Q: What is the target?

A: A TPR repeat-containing protein from Methanolacinia, possibly just one domain of it.

Q: And the site?

A: A mostly helical surface mixing hydrophobic patches with polar and charged side chains. The structures and binding effects discussed here are computed, not measured, and may be mistaken.

Q: Here is the target: MKVGVRYWYNKGIALLEAELPEKAVECLDRALQEDPENDTIIFKKGIALFYSERLEEAAGIFDEALRKNPENYSALNNKGMILLRLNRIDEAENCFRSAKEISRKSGCVDLNFSLIKKIHIGER

And the starting 90-residue minibinder: MRKRVRRKLERAYFKFNQRVLDEGEPLKDAFKKFAKKIKKLFKSTKDPEDKKKLKRMARFLEKILKKADDDDDFENFIDAIANVLRPLLA

Each step changes the binder and is compared with the baseline, the best design so far. First, L27 in helix 2 touches target G107. How does L27E look for binding?

A: Very poor: predicted binding deteriorates sharply. No reliable bound arrangement emerges, so contacts cannot explain it. A charge may be costly where leucine was sheltered.

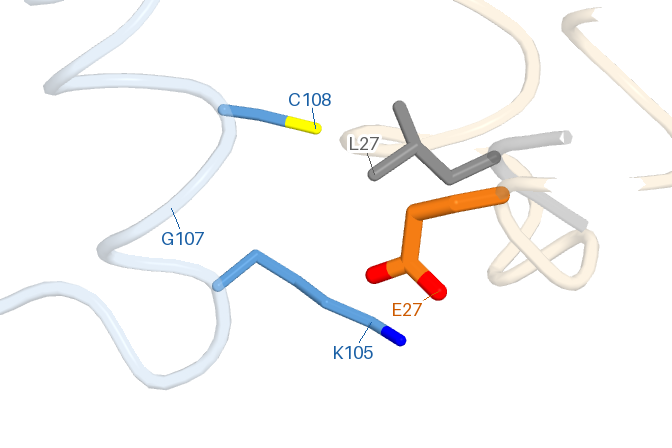
L27E near target K105, G107 and C108, with the old side chain gray, the new one orange and target residues blue. Only one of the repeated predictions is pictured each time, with dashes for its possible hydrogen bonds; the text goes by what most predictions agree on, which may be fewer bonds.

Q: L21 in helix 1 lies against target Y73, S74, N77, C108 and V109. Would the binder bind better or worse after L21M?

A: Worse, the prediction suggests. Methionine reaches the same residues, but binder Q18 loses its hydrogen bond to target N78, and binder K37 its salt bridge to target E19. The more flexible side chain may seat the helix less well.

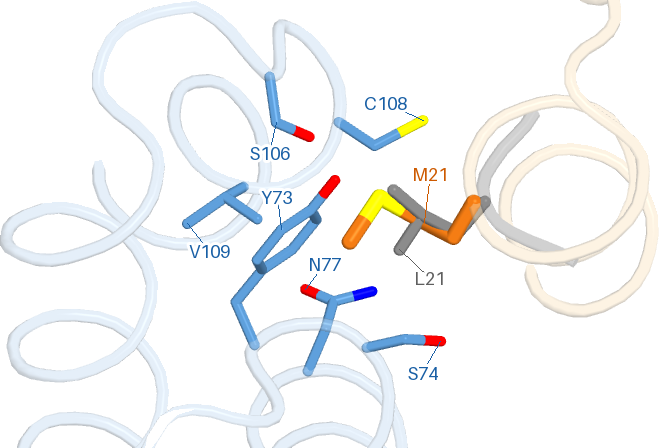
L21M beside target Y73, S74, N77 and C108.

Q: In helix 1, E10 forms a salt bridge with target R85, and V20 touches target C108. Briefly: E10R/V20P and binding?

A: The pair is predicted to impair it severely, leaving the binder's placement uncertain. Arginine could repel target R85 and proline could disrupt the helix, but their effects cannot be separated.

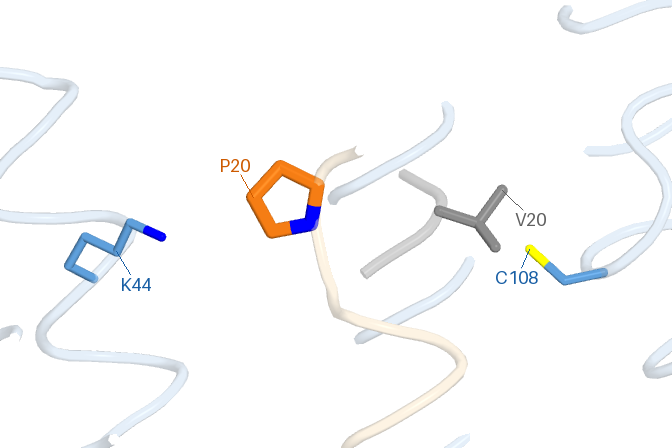
V20P near target K44 and C108, with the variant laid onto the earlier design's pose.

Q: I78 in helix 4 rests against target L111. Verdict on I78Y?

A: Detrimental, as modelled. Tyrosine keeps that contact, reaches target G107 and D110, and hydrogen-bonds to the G107 backbone. Those gains do not explain the decline; perhaps the ring fits less comfortably than isoleucine.

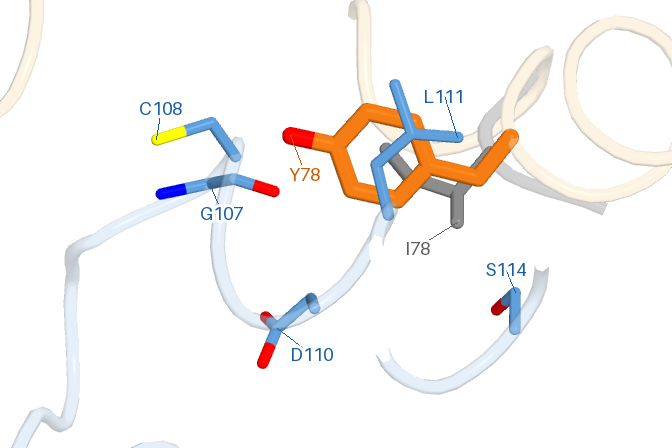
I78Y beside target G107, D110 and L111.

Q: R7 in helix 1 makes a salt bridge with target E53, though it also sits near the positive target R85. How does R7E compare with the baseline?

A: It probably underperforms. Glutamate finds no lasting partner on the target, so the likely cost is losing the attraction to E53.

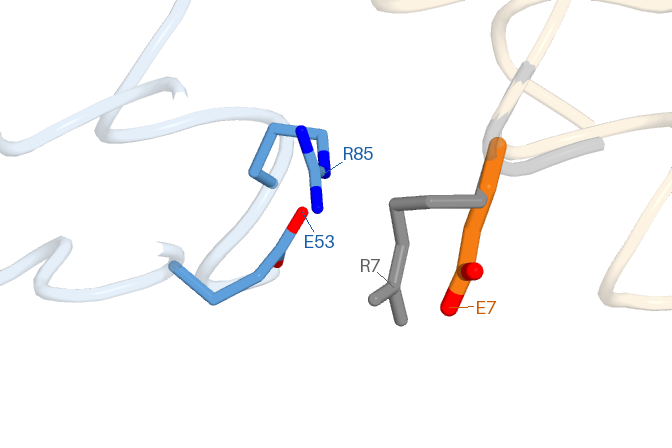
R7E near target E53 and R85.

Q: Q18 in helix 1 touches target I47 and hydrogen-bonds to target N78. Does Q18N help or hurt?

A: It is predicted to help, and joins the baseline. Asparagine keeps both interactions, while binder D22 now reaches target I47 and binder E23 pairs with target K44. The shorter amide may let the helix settle more snugly.

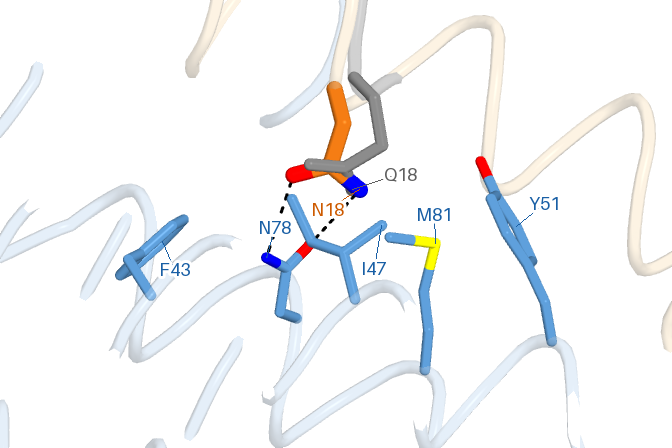
Q18N beside target I47 and N78.

Q: R11 in helix 1 hydrogen-bonds to the backbone of target Y51 and forms a salt bridge with target E53. How does R11K look?

A: Promising: computed binding improves, and the change is carried forward. Lysine preserves both bonds and also nestles against Y51 and E53. Its slimmer tip probably allows a closer fit without giving up the charge.

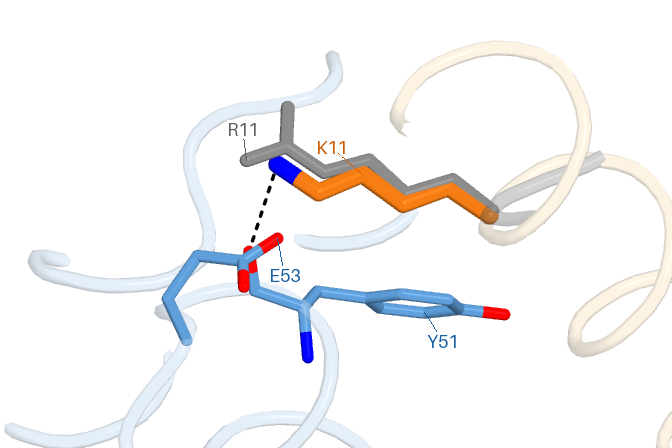
R11K beside target Y51 and E53.

Q: In this baseline, L27 only grazes target G107 and C108. Would binding be better or worse after L27E here?

A: Far worse, according to the prediction. Glutamate makes no persistent target contact, and binder F16 and N17 lose touch with target C108. Since leucine contributes so little directly, it may matter by supporting the binder's own fold.

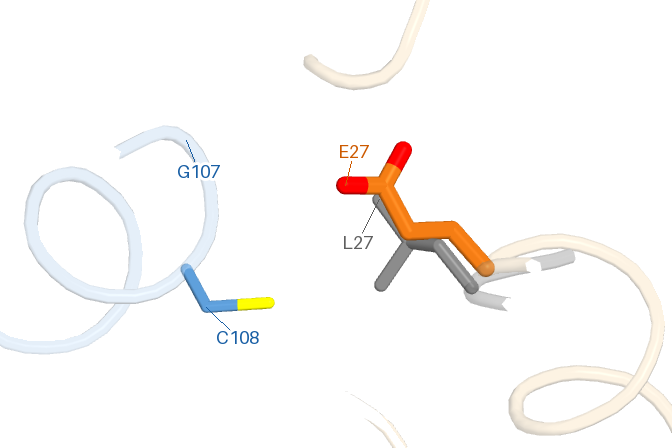
L27E near target G107 and C108.

Q: E62 in helix 3 has no regular target partner, while L85 in helix 4 touches target L111. What do E62K/L85M do to binding?

A: They are expected to impair it greatly. Neither new side chain holds onto the target, and binder L21 loses a backbone hydrogen bond to target S74. The missing L111 contact is a suspect, though this pair alone cannot establish that.

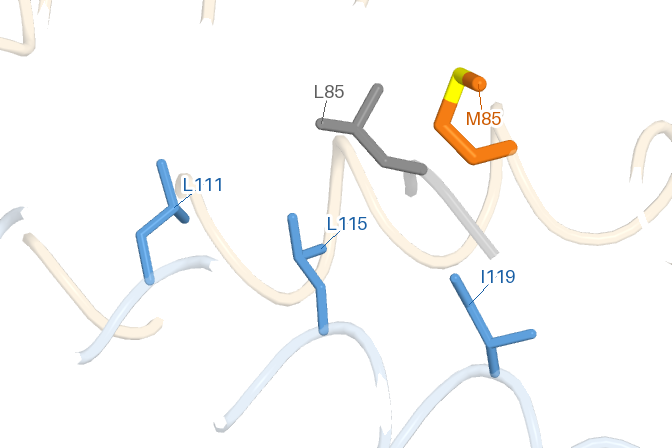
L85M near target L111, L115 and I119.

Q: Verdict on L85M alone, replacing that same leucine against target L111?

A: Strongly detrimental in the prediction, so it needs no help from E62K to do the damage. Methionine again misses L111, and binder N17 loses contact with target C108. Leucine's branched shape seems to matter beyond simply being hydrophobic.

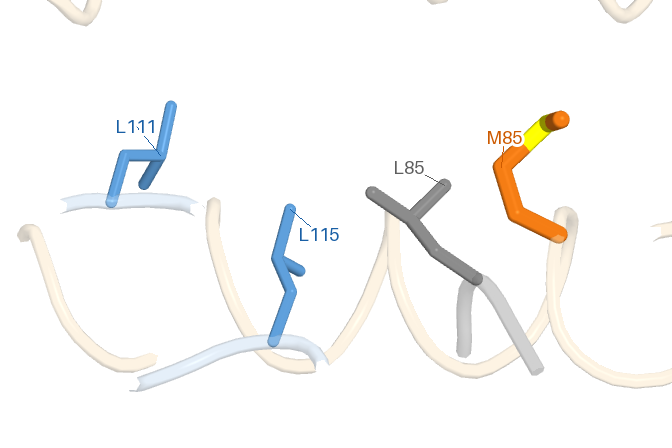
L85M near target L111 and L115.

Q: L88 in helix 4 lies against target L115. How does L88F compare with the baseline?

A: It probably matches it, and is not kept. Phenylalanine gives up the L115 contact, while binder A90 picks up target I119. This end of the helix may have room to adjust.

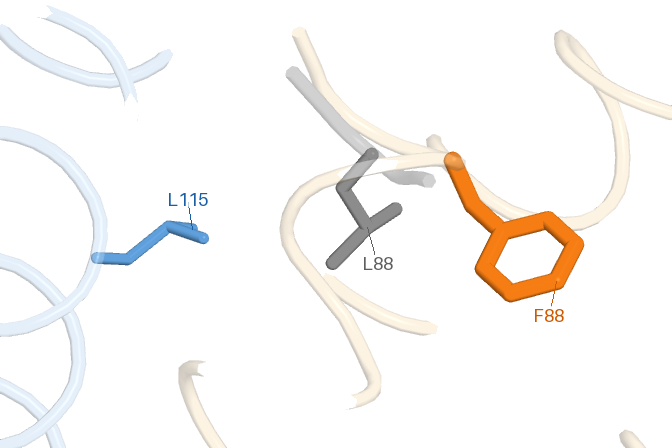
L88F near target L115.

Q: N17 in helix 1 hydrogen-bonds to target N77 and N112 and touches target M81 and C108. Does N17S help or hurt?

A: It hurts predicted binding badly. Serine retains only the bond to N112. An amide can donate and accept hydrogen bonds at separate atoms, and the small hydroxyl is probably unable to bridge the target asparagines.

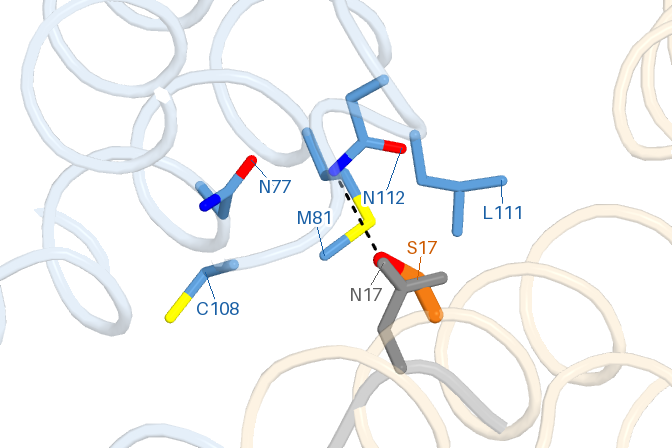
N17S among target N77, M81, C108 and N112.

Q: Y13 in helix 1 sits against target M81, L111 and N112, hydrogen-bonding to the last, and L85 touches target L111. How does Y13R/L85E look?

A: Very poor; predicted binding falls steeply, with no trustworthy docking position. Both changes bring charge to a hydrophobic patch, a plausible cause, but neither can be singled out.

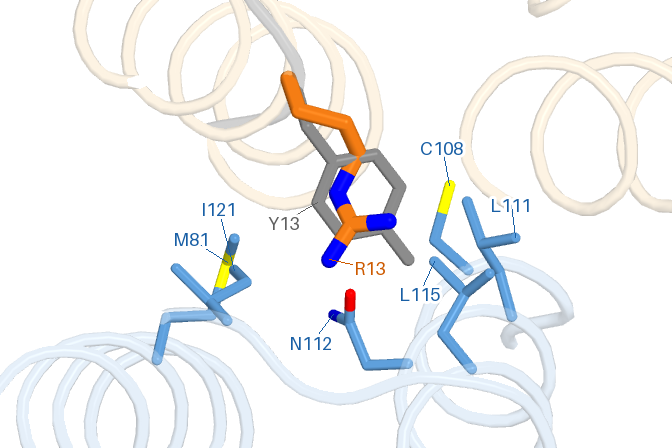
Y13R near target M81, L111, N112 and L115.

Q: F14 in helix 1 is surrounded by target I47, F50, Y51, N78 and M81. D79 in helix 4 forms a salt bridge with target K118. Better or worse after F14Y/D79A?

A: Much worse, as computed. Tyrosine keeps the hydrophobic contacts and hydrogen-bonds to N78, while alanine merely brushes K118. Burying a hydroxyl, losing the salt bridge, or both could be responsible.

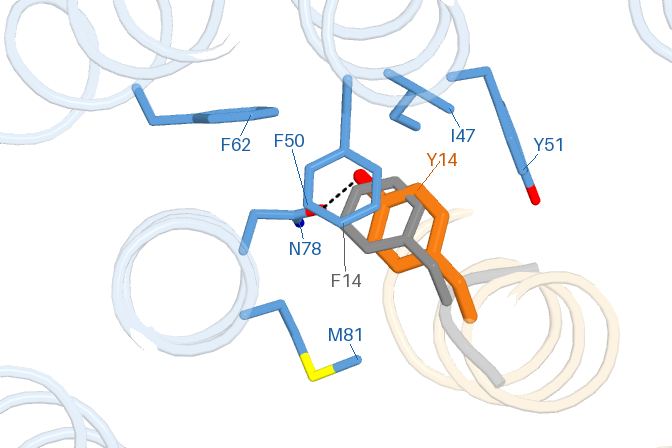
F14Y among target I47, F50, Y51, N78 and M81.

Q: E10 still pairs with target R85, and nearby A12 has no consistent target contact. Briefly: E10S/A12I and binding?

A: Together they are predicted to improve it, and both enter the baseline. Serine touches R85 without a salt bridge, isoleucine stays off the target, and binder R7 shifts its side-chain contact from target R85 to E53. That shift, or better packing within the binder, might help, but neither change can take the credit alone.

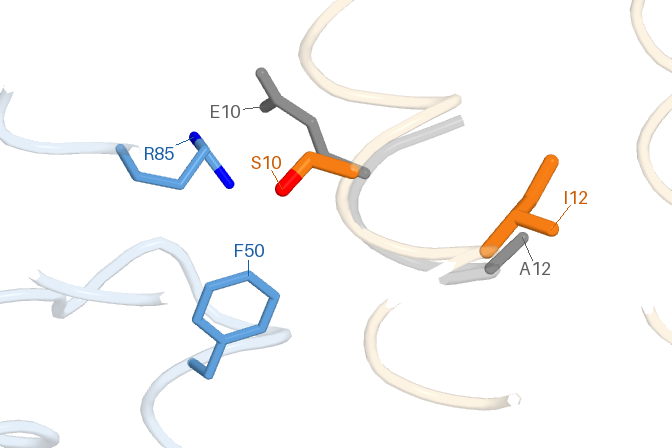
E10S/A12I near target F50 and R85.

Q: K11 lies against target Y51 and E53, bonding to the former's backbone and the latter's charge. Verdict on K11L?

A: Highly detrimental to modelled binding. Leucine touches only Y51, the binder shifts position, and binder Y13 parts from target L111 and N112. Arginine and lysine both supply polar bonds that leucine cannot, and these probably hold the helix in register.

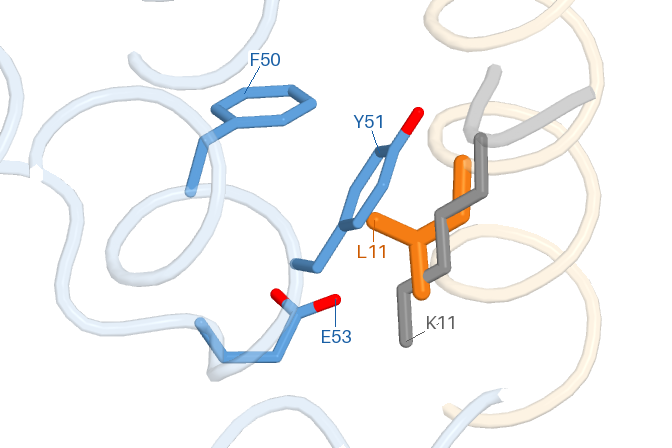
K11L near target F50, Y51 and E53.

Q: F14 occupies its pocket around target I47, F50, Y51, N78 and M81, and F74 in helix 4 touches target G107. How does F14W/F74L compare with the baseline?

A: It probably underperforms by a wide margin. Tryptophan loses I47 and Y51, leucine leaves G107, and binder K11 loses its bonds to target Y51 and E53. The larger ring may dislodge helix 1, although F74L could also contribute.

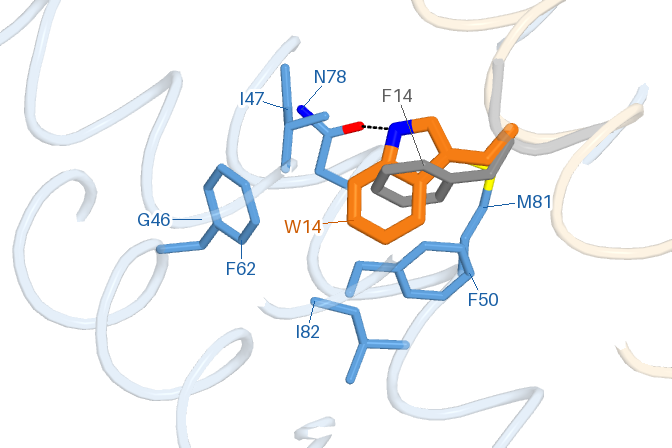
F14W among target I47, F50, N78 and M81.

Q: E75 in helix 4 hydrogen-bonds to the backbone of target G107 and touches the similarly negative target D110. Does E75R help or hurt?

A: Neither, by prediction, so the baseline stands. Arginine instead meets target K105 and hydrogen-bonds to its backbone. Trading one backbone bond for another may roughly balance out.

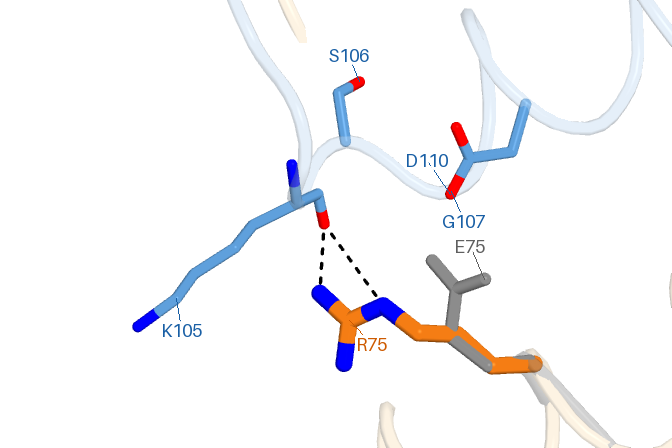
E75R near target K105, G107 and D110.

Q: E23 in helix 1 now only skims target K44. How does E23Q look?

A: Unremarkable, with predicted binding essentially unchanged, and it is not adopted. Glutamine skims K44 too, suggesting that the charge contributes little here.

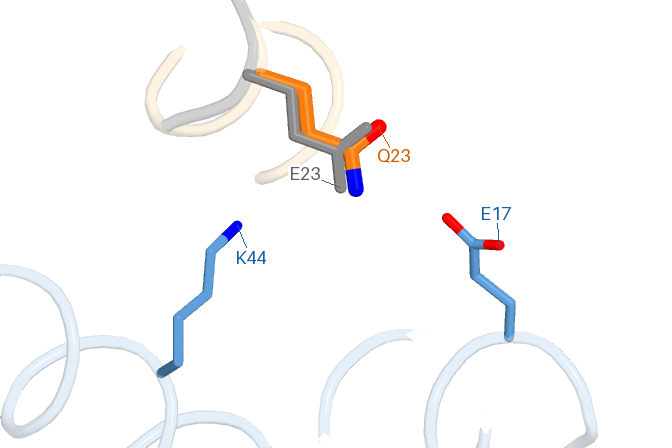
E23Q near target E17 and K44.

Q: Which design comes out best?

A: The one carrying E10S/R11K/A12I/Q18N. It is predicted to bind far better than the start, with a confidently modelled interface.

Its sequence is: MRKRVRRKLSKIYFKFNNRVLDEGEPLKDAFKKFAKKIKKLFKSTKDPEDKKKLKRMARFLEKILKKADDDDDFENFIDAIANVLRPLLA

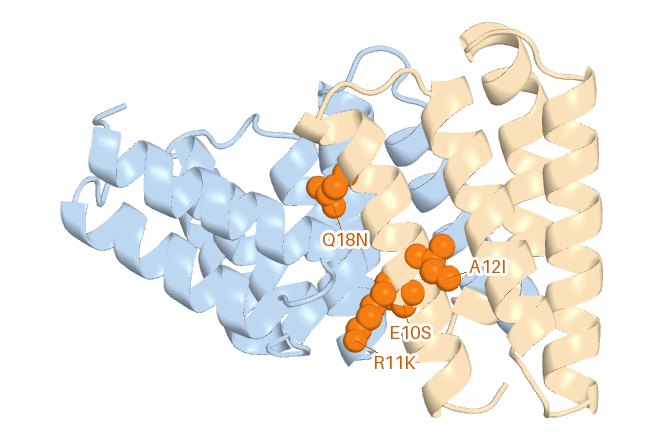
The final complex, with the target pale blue, the binder pale orange and side chains that differ from the start as orange spheres.

Q: What does this target want from a binder?

A: The predictions favor an interface carried by helices 1 and 4. In helix 1, they favor positive charges at binder positions 7 and 11 facing target E53, with lysine preferred at 11. Asparagine suits 17, bridging target N77 and N112, and 18, bonding to target N78. Leucine is preferred to methionine at 21. Binder Y13 and F14 cover the hydrophobic surface around target M81 and look worth keeping, though their replacements appear only in paired changes. Serine at 10 and isoleucine at 12 are favored as a pair, so a salt bridge to target R85 seems dispensable.

In helix 4, the predictions favor branched hydrophobic side chains against target L111, namely binder I78 and L85. Binder D79 pairs with target K118, though its individual worth is unresolved. Binder positions 23, 75 and 88 tolerate the alternatives tried.

They disfavor glutamate at binder positions 7 and 27, leucine at 11, serine at 17, tyrosine at 78 and methionine at 85. With less certainty, they also argue against proline within helix 1, larger rings at 14 and charges on the patch around target L111.